Student: Which surface does this minibinder cover? Its target is general control protein GCN4 joined to a putative bacterial inner membrane protein.

Target: MKQIEDKIEEILSKIYHIENEIARIKKLIYSLSQSVADRLGGGASVNSDGTVNAPLYEVGTGIYNNVGSALSALNTSMKQIEDKIEEILSKIYHIENEIARIKKLI

Starting binder: SKKGGSSADDEEDARILAETNKLLERLERLRDEAKLNVALAMKDKKNQEAYLDAAVESIGKANKVIAKAYALIDQLN

Backbone model:
Amino acid sequence: MKQIEDKIEEILSKIYHIENEIARIKKLIYSLSQSVADRLGGGASVNSDGTVNAPLYEVGTGIYNNVGSALSALNTSMKQIEDKIEEILSKIYHIENEIARIKKLI
Amino acid sequence: SKKGGSSADDEEDARILAETNKLLERLERLRDEAKLNVALAMKDKKNQEAYLDAAVESIGKANKVIAKAYALIDQLN
């Protein structure tokens, strides 16, 4: 009888320690999840259960929920700008030729 | 482990945290199972030893889950 009561008290003490560890782990999960959400940016947030919601990144008119697709959209936009710059430089080259031609006529 | 703050590393950290949350859910179930078996041991004197043995088994599993949860958390630090 006393050995069973002692075993029950030992088991209850171990359960109490497990409850304390659960509380500590919950706090760590929430704190680390908030840190990850802050580092992700894009409106990433932490749910009440400690999970992290995906960010929403805006690139031009597009909305992306991950870094890879957001960077791909940026790369596409950069290539479009590069093409426009090349077009403008070609037009400037043609203007320079016309200036030189006019100078020879006068 | 952290890799200097790249957004791909942060997304992996979010996945590790999701796995840690699953371990926490299992830990809560193992805690509840141990508590239930202790309560049953107090009510059913005929089967006390079996219920207490089940509680000890659940506690042993819970301690292993705690260790795994901290190991995953350490990957984030």
């Amino acid at each position: 009888m006393k050995q069973i009561e002692d075993k029950i008290e030992e088991i209850l003490s171990k359960i109490y320690h497990i409850e304390n560890e659960i509380a500590r782990i919950k706090k760590l999960i929430y704190s680390l999840s908030q840190s990850v959400a802050d580092r992700l940016g894009g409106g990433a947030s932490v749910n009440s259960d400690g999970t992290v919601n995906a960010p929403l990144y805006e690139v031009g008119t597009g909305i992306y929920n991950n870094v890879g697709s957001a960077l791909s959209a940026l790369n596409t936009s950069m290539k479009q700008i590069e093409d426009k710059i090349e077009e403008i430089l070609s037009k400037i080259y043609h203007i320079e030729n016309e200036i030189a031609r006019i100078k020879k006529l006068i | 482990s952290k890799k200097g703050g790249s957004s791909a590393d942060d997304e992996e950290d979010a996945r590790i945290l999701a796995e840690t949350n699953k371990l926490l859910e299992r830990l809560e179930r193992l805690r509840d199972e141990a508590k239930l078996n202790v309560a049953l041991a107090m009510k059913d004197k005929k089967n006390q030893e079996a219920y207490l043995d089940a509680a000890v088994e659940s506690i042993g599993k819970a301690n292993k889950v705690i260790a795994k949860a901290y190991a995953l958390i350490d990957q984030l630090n």

Tutor: Its two helices cover a hydrophobic stripe running from target I8 to L40, edged by charged residues. Structures and binding outcomes here are all computed predictions, not measurements. Each design edits the best binder so far, called the reference.

Student: What does N21->K + L27->K do? Those residues touch target I29 and I22, respectively.

Tutor: The modelled interaction gets weaker, with no reliable pose. Lysine may suit these hydrophobic neighbours poorly, but neither edit is isolated.

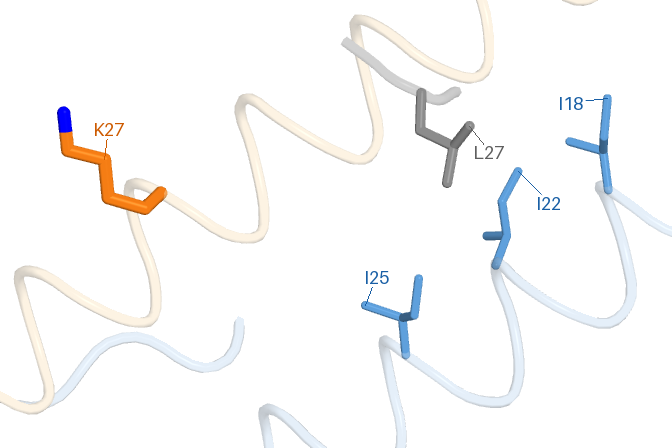
L27->K overlaid on the earlier pose, with the old side chain gray, the new orange, and target I18, I22 and I25 blue. Here and below, any dashes link polar atoms that lie close in one sampled model; a bond that most other predictions lack is treated as absent in the text.

Student: And K2->R + L24->T? Binder K2, in a loop, grazes target R39, while L24 lies against target I22, K26 and I29.

Tutor: The modelled interaction gets much stronger, making this the reference. Binder R2 has no lasting contact, T24 meets target I25, and binder A62 replaces R31 against target I18. Smaller threonine may let the helices settle differently, though either edit could be responsible.

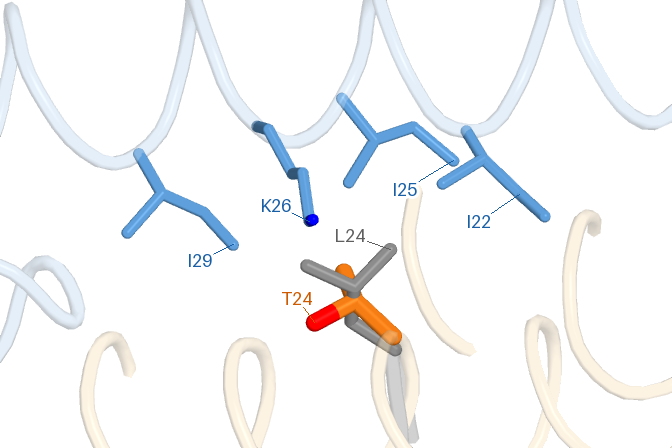
L24->T beside target I22, I25, K26 and I29.

Student: What about A34->W, where the first helix rests on target I15?

Tutor: The predicted interaction weakens sharply. Tryptophan reaches target I15 and I18, but binder E28 and R31 lose target I22, and binder K35 loses target I15. Its bulk probably props the helix away.

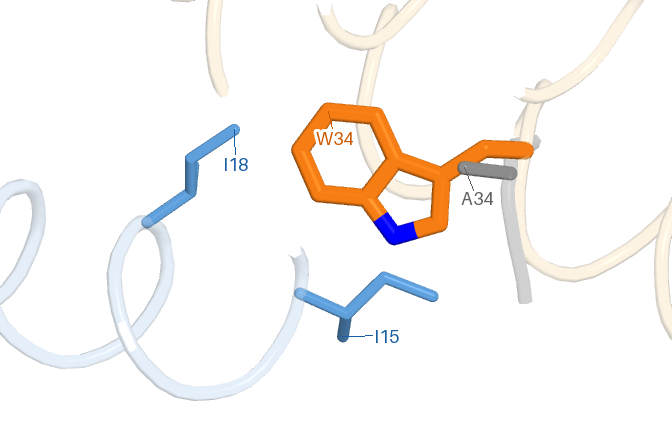
A34->W beside target I15 and I18.

Student: How does N21->K + E28->F fare? Binder N21 now hydrogen-bonds to the backbone of target D49, in a loop; E28 touches target I22 and salt-bridges to target K26.

Tutor: Modelled binding gets weaker. Lysine lies against target D49 and T51, and phenylalanine against I22 and K26. That packing may not repay the lost hydrogen bond and salt bridge.

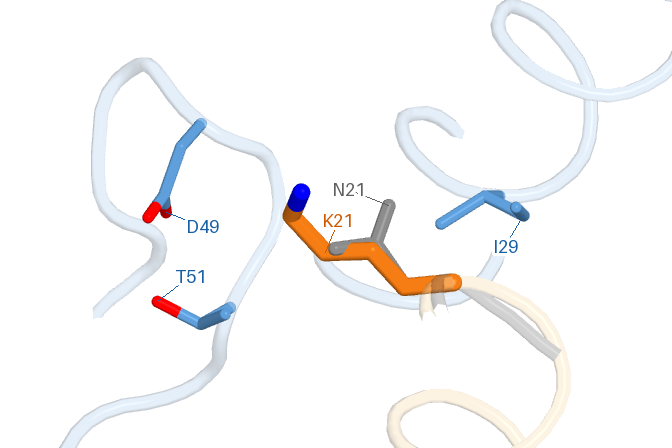
N21->K beside target I29, D49 and T51.

Student: And Q48->Y + L76->V? The glutamine brushes target I4; the leucine, beyond the second helix, contacts target L32.

Tutor: The modelled interaction is far weaker. Without a dependable pose, contacts cannot explain why.

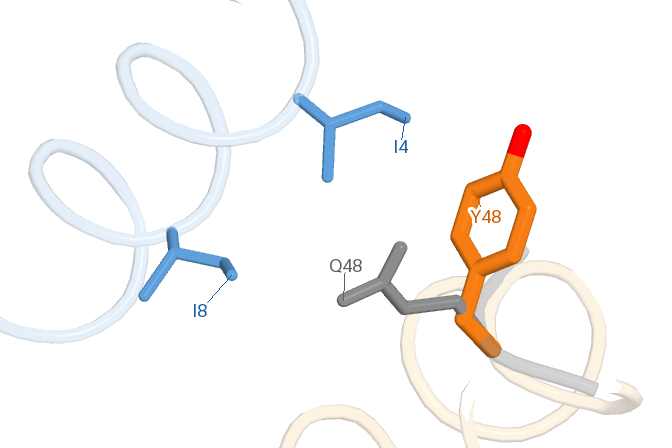
Q48->Y overlaid on the earlier pose, beside target I4 and I8.

Student: What of D10->L + E11->K? The aspartate touches target L40 and salt-bridges to R39; the glutamate hydrogen-bonds to target V67's backbone.

Tutor: Predicted binding is about unchanged, so the reference stays. Leucine still contacts target R39 and L40, while lysine finds no steady partner. Those polar bonds seem dispensable, or their loss is offset.

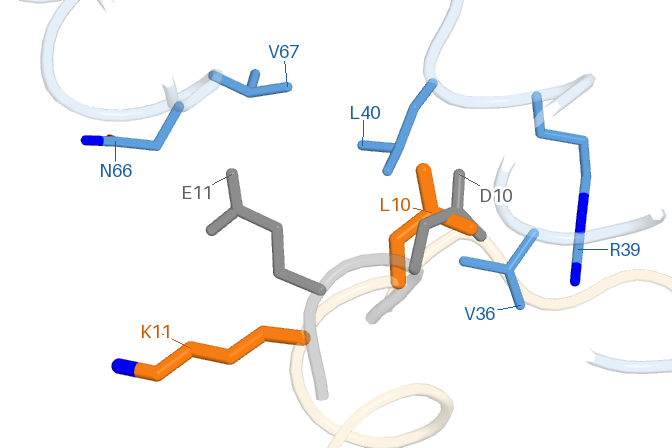
D10->L + E11->K beside target R39, L40 and V67.

Student: And T20->W + V56->E, which sit against target I29 and I11, respectively?

Tutor: The modelled interaction gets much weaker, and the pose is uncertain. Crowding by tryptophan or burial of glutamate's charge could each be the cause.

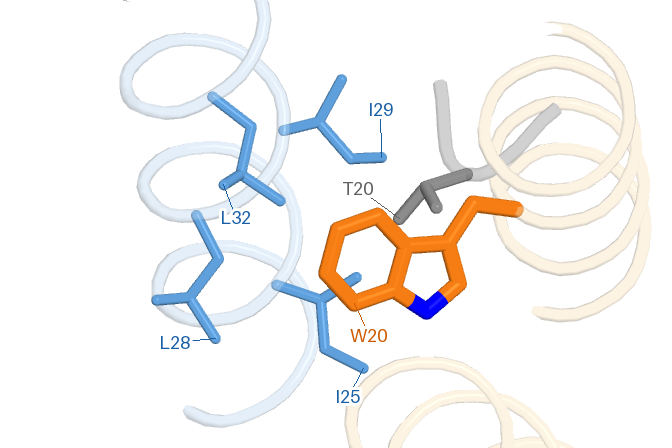
T20->W beside target I25, L28, I29 and L32.

Student: What happens with N21->S, at the hydrogen bond to target D49?

Tutor: The modelled interaction strengthens, and serine joins the reference. It keeps the same backbone bond, so the contacts leave the gain unexplained.

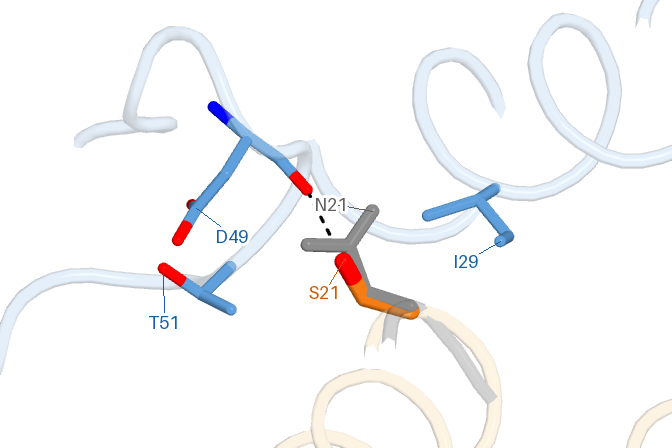
N21->S beside target I29, D49 and T51.

Student: And S21->L, replacing that partner of target D49?

Tutor: This weakens the predicted interaction. Leucine touches target I29, G50 and T51, perhaps too loosely to make up for the hydrogen bond.

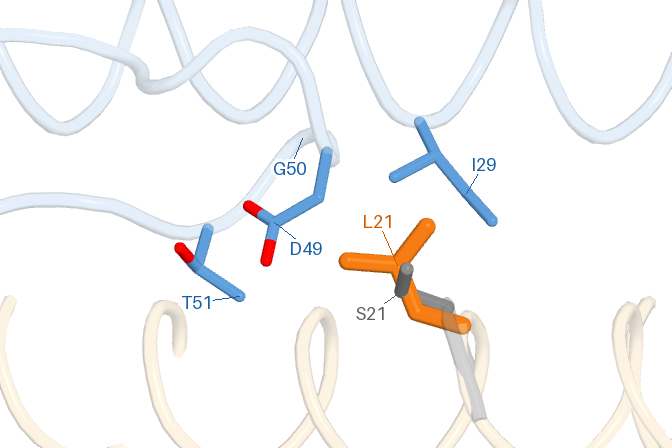
S21->L beside target I29, D49, G50 and T51.

Student: How about S21->K + Y70->I? Serine bonds to target D49; the second-helix tyrosine hydrogen-bonds to target E21 and R24 and lies against both and I25.

Tutor: Modelled binding becomes far weaker. Lysine touches target D49 and T51, while isoleucine retains only target I25. Lost hydrogen bonds and lost ring packing may both contribute.

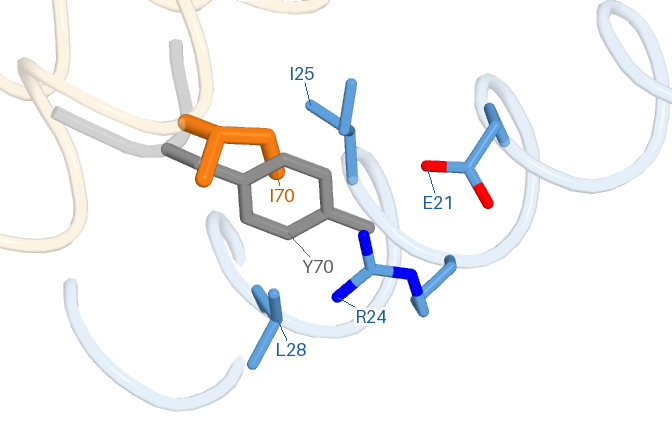
Y70->I beside target E21, R24, I25 and L28.

Student: And I66->L + I73->N? These second-helix residues contact target E21 and L28, respectively.

Tutor: A much weaker interaction is predicted, without a trustworthy pose. Polar asparagine may suit target L28 poorly, though leucine's different branching could also matter.

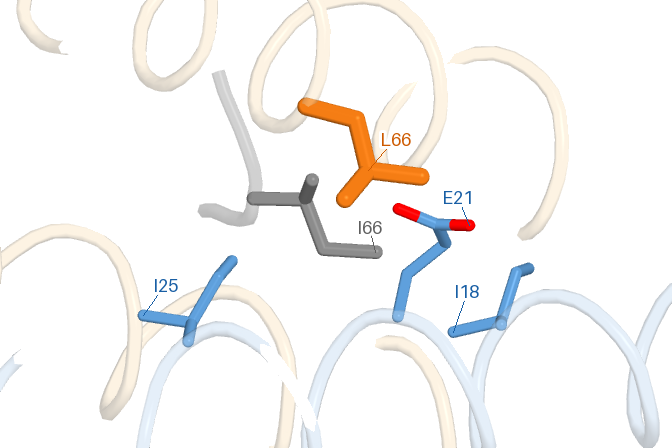
I66->L beside target I18, E21 and I25.

Student: What does Y70->F do, removing the hydroxyl beside target E21 and R24?

Tutor: The modelled interaction holds about level, and the reference keeps tyrosine. Phenylalanine loses the hydrogen bonds but stays against target R24 and I25, suggesting the ring matters more than the hydroxyl.

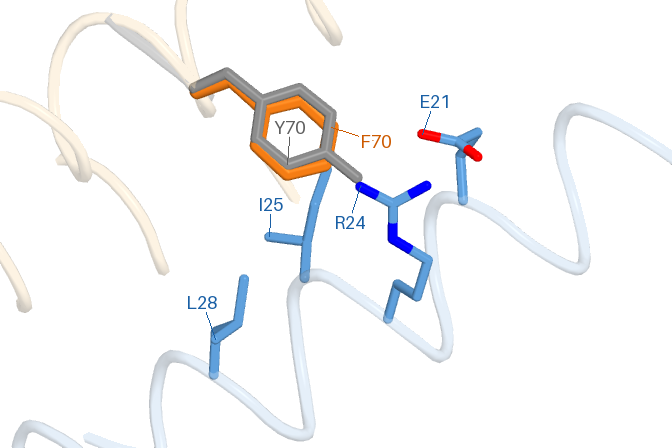
Y70->F beside target E21, R24, I25 and L28.

Student: And I66->K + I73->A, again facing target E21 and L28?

Tutor: Here the modelled interaction gets weaker. Lysine still meets target E21, but alanine hardly reaches target L28, and contacts elsewhere with target I18 and I25 disappear. Thinner hydrophobic packing is a plausible cause.

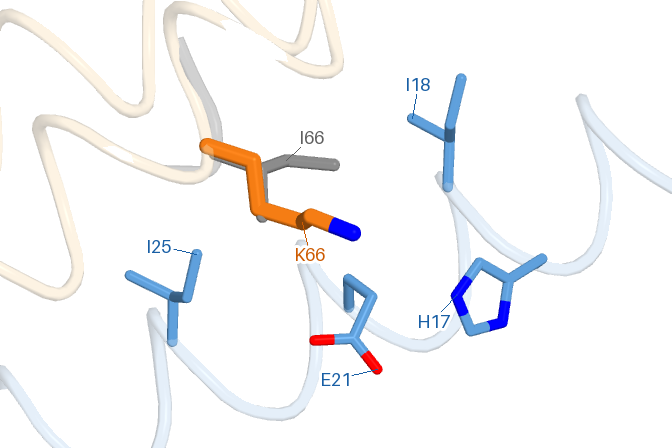
I66->K beside target H17, I18, E21 and I25.

Student: What about S21->F, in place of the serine bonded to target D49?

Tutor: Predicted strength barely moves, so serine stays. The ring rests against target I29 and D49, possibly compensating for the hydrogen bond. Size alone therefore cannot explain this position.

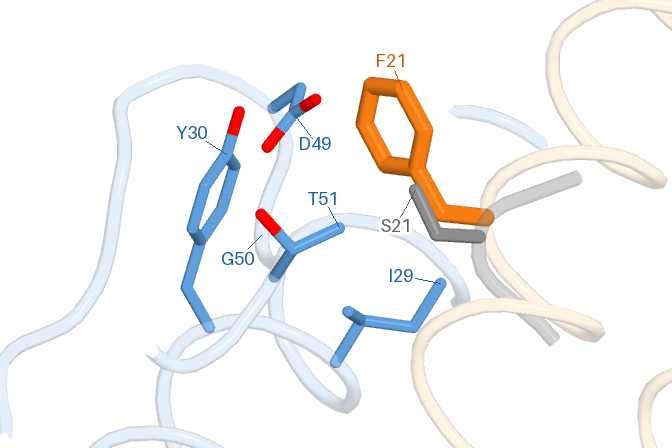
S21->F beside target I29, D49 and T51.

Student: And S7->P + E25->V? The serine touches target V67, and the glutamate sits near target D49, also negative.

Tutor: The modelled interaction gets stronger, and both edits are carried forward. Proline keeps the target V67 contact; valine has no consistent partner. Relief of charge repulsion may help, as may proline stiffening the helix's start.

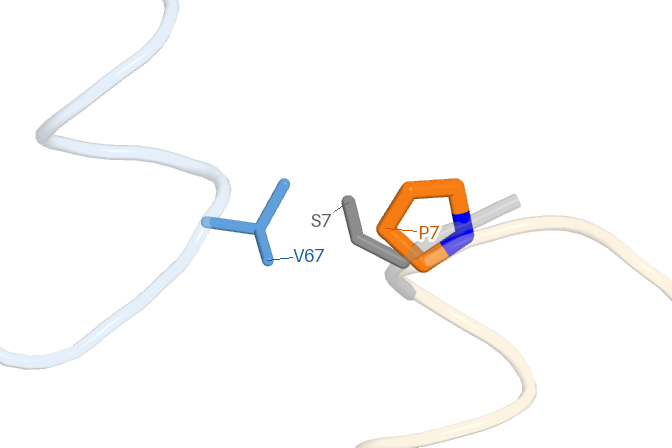
S7->P beside target V67.

Student: How does A14->E do, where alanine contacts target V52?

Tutor: It weakens the modelled interaction. Glutamate still touches that strand residue, probably paying to shed water beside a hydrophobic side chain.

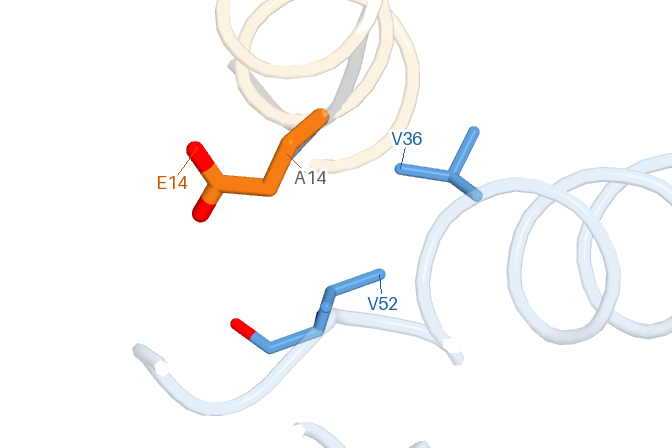
A14->E beside target V36 and V52.

Student: And S21->E + I66->Y? Serine bonds to target D49, and isoleucine now touches target E21 and I25.

Tutor: The predicted interaction gets far weaker, and the pose changes. Glutamate grazes target I106, while tyrosine hydrogen-bonds to target H94 and touches E98. Repulsion from target D49 or crowding by tyrosine may disfavor the original site.

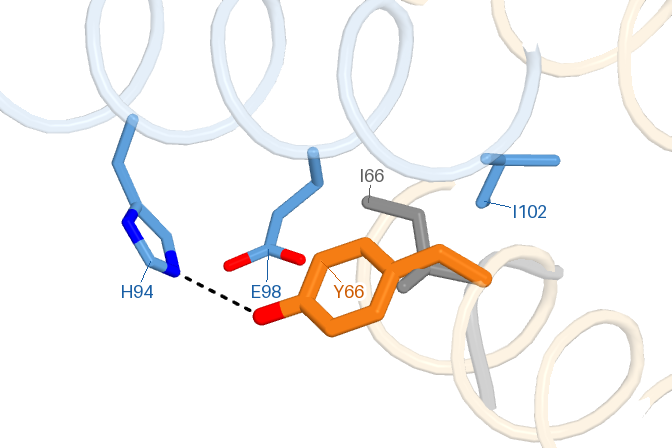
I66->Y beside target H94, E98 and I102, with the old binder overlaid on the new pose.

Student: Which design comes out best?

Tutor: The one carrying K2->R + S7->P + N21->S + L24->T + E25->V. Its modelled interaction is much stronger than the starting binder's, with a confidently predicted interface.

Final binder: SRKGGSPADDEEDARILAETSKLTVRLERLRDEAKLNVALAMKDKKNQEAYLDAAVESIGKANKVIAKAYALIDQLN

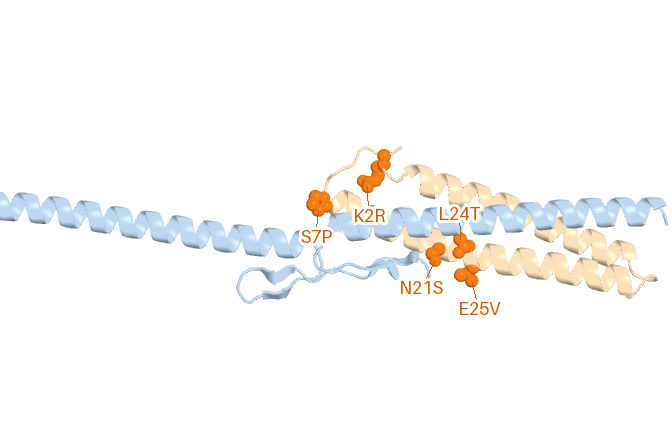
The final complex, with the target pale blue, the binder pale orange and changed side chains as orange spheres.

Student: So what does this target want from a binder?

Tutor: The predictions favor closely fitting hydrophobic side chains along its stripe. Binder L52, V56 and I59 gather around target I11; binder L17 and L27 cover target I29 and I22; binder I66 and I73 cover target I25 and L28. Along the edges, binder D13, E28, K35 and D53 pair with target R39, K26, E19 and K7, though no design isolates these bridges.

On the binder, they also favor alanine at 14 and 34, an aromatic ring at 70, and serine at 21, where phenylalanine does about as well. Threonine at 24 and an uncharged residue at 25 look useful, but each arrives with another edit. The predictions argue against bulk at 34, negative charge at 14 and leucine at 21 and, less certainly because those edits come paired, against putting charged or polar side chains on the stripe in place of binder L27, V56, I66 or I73.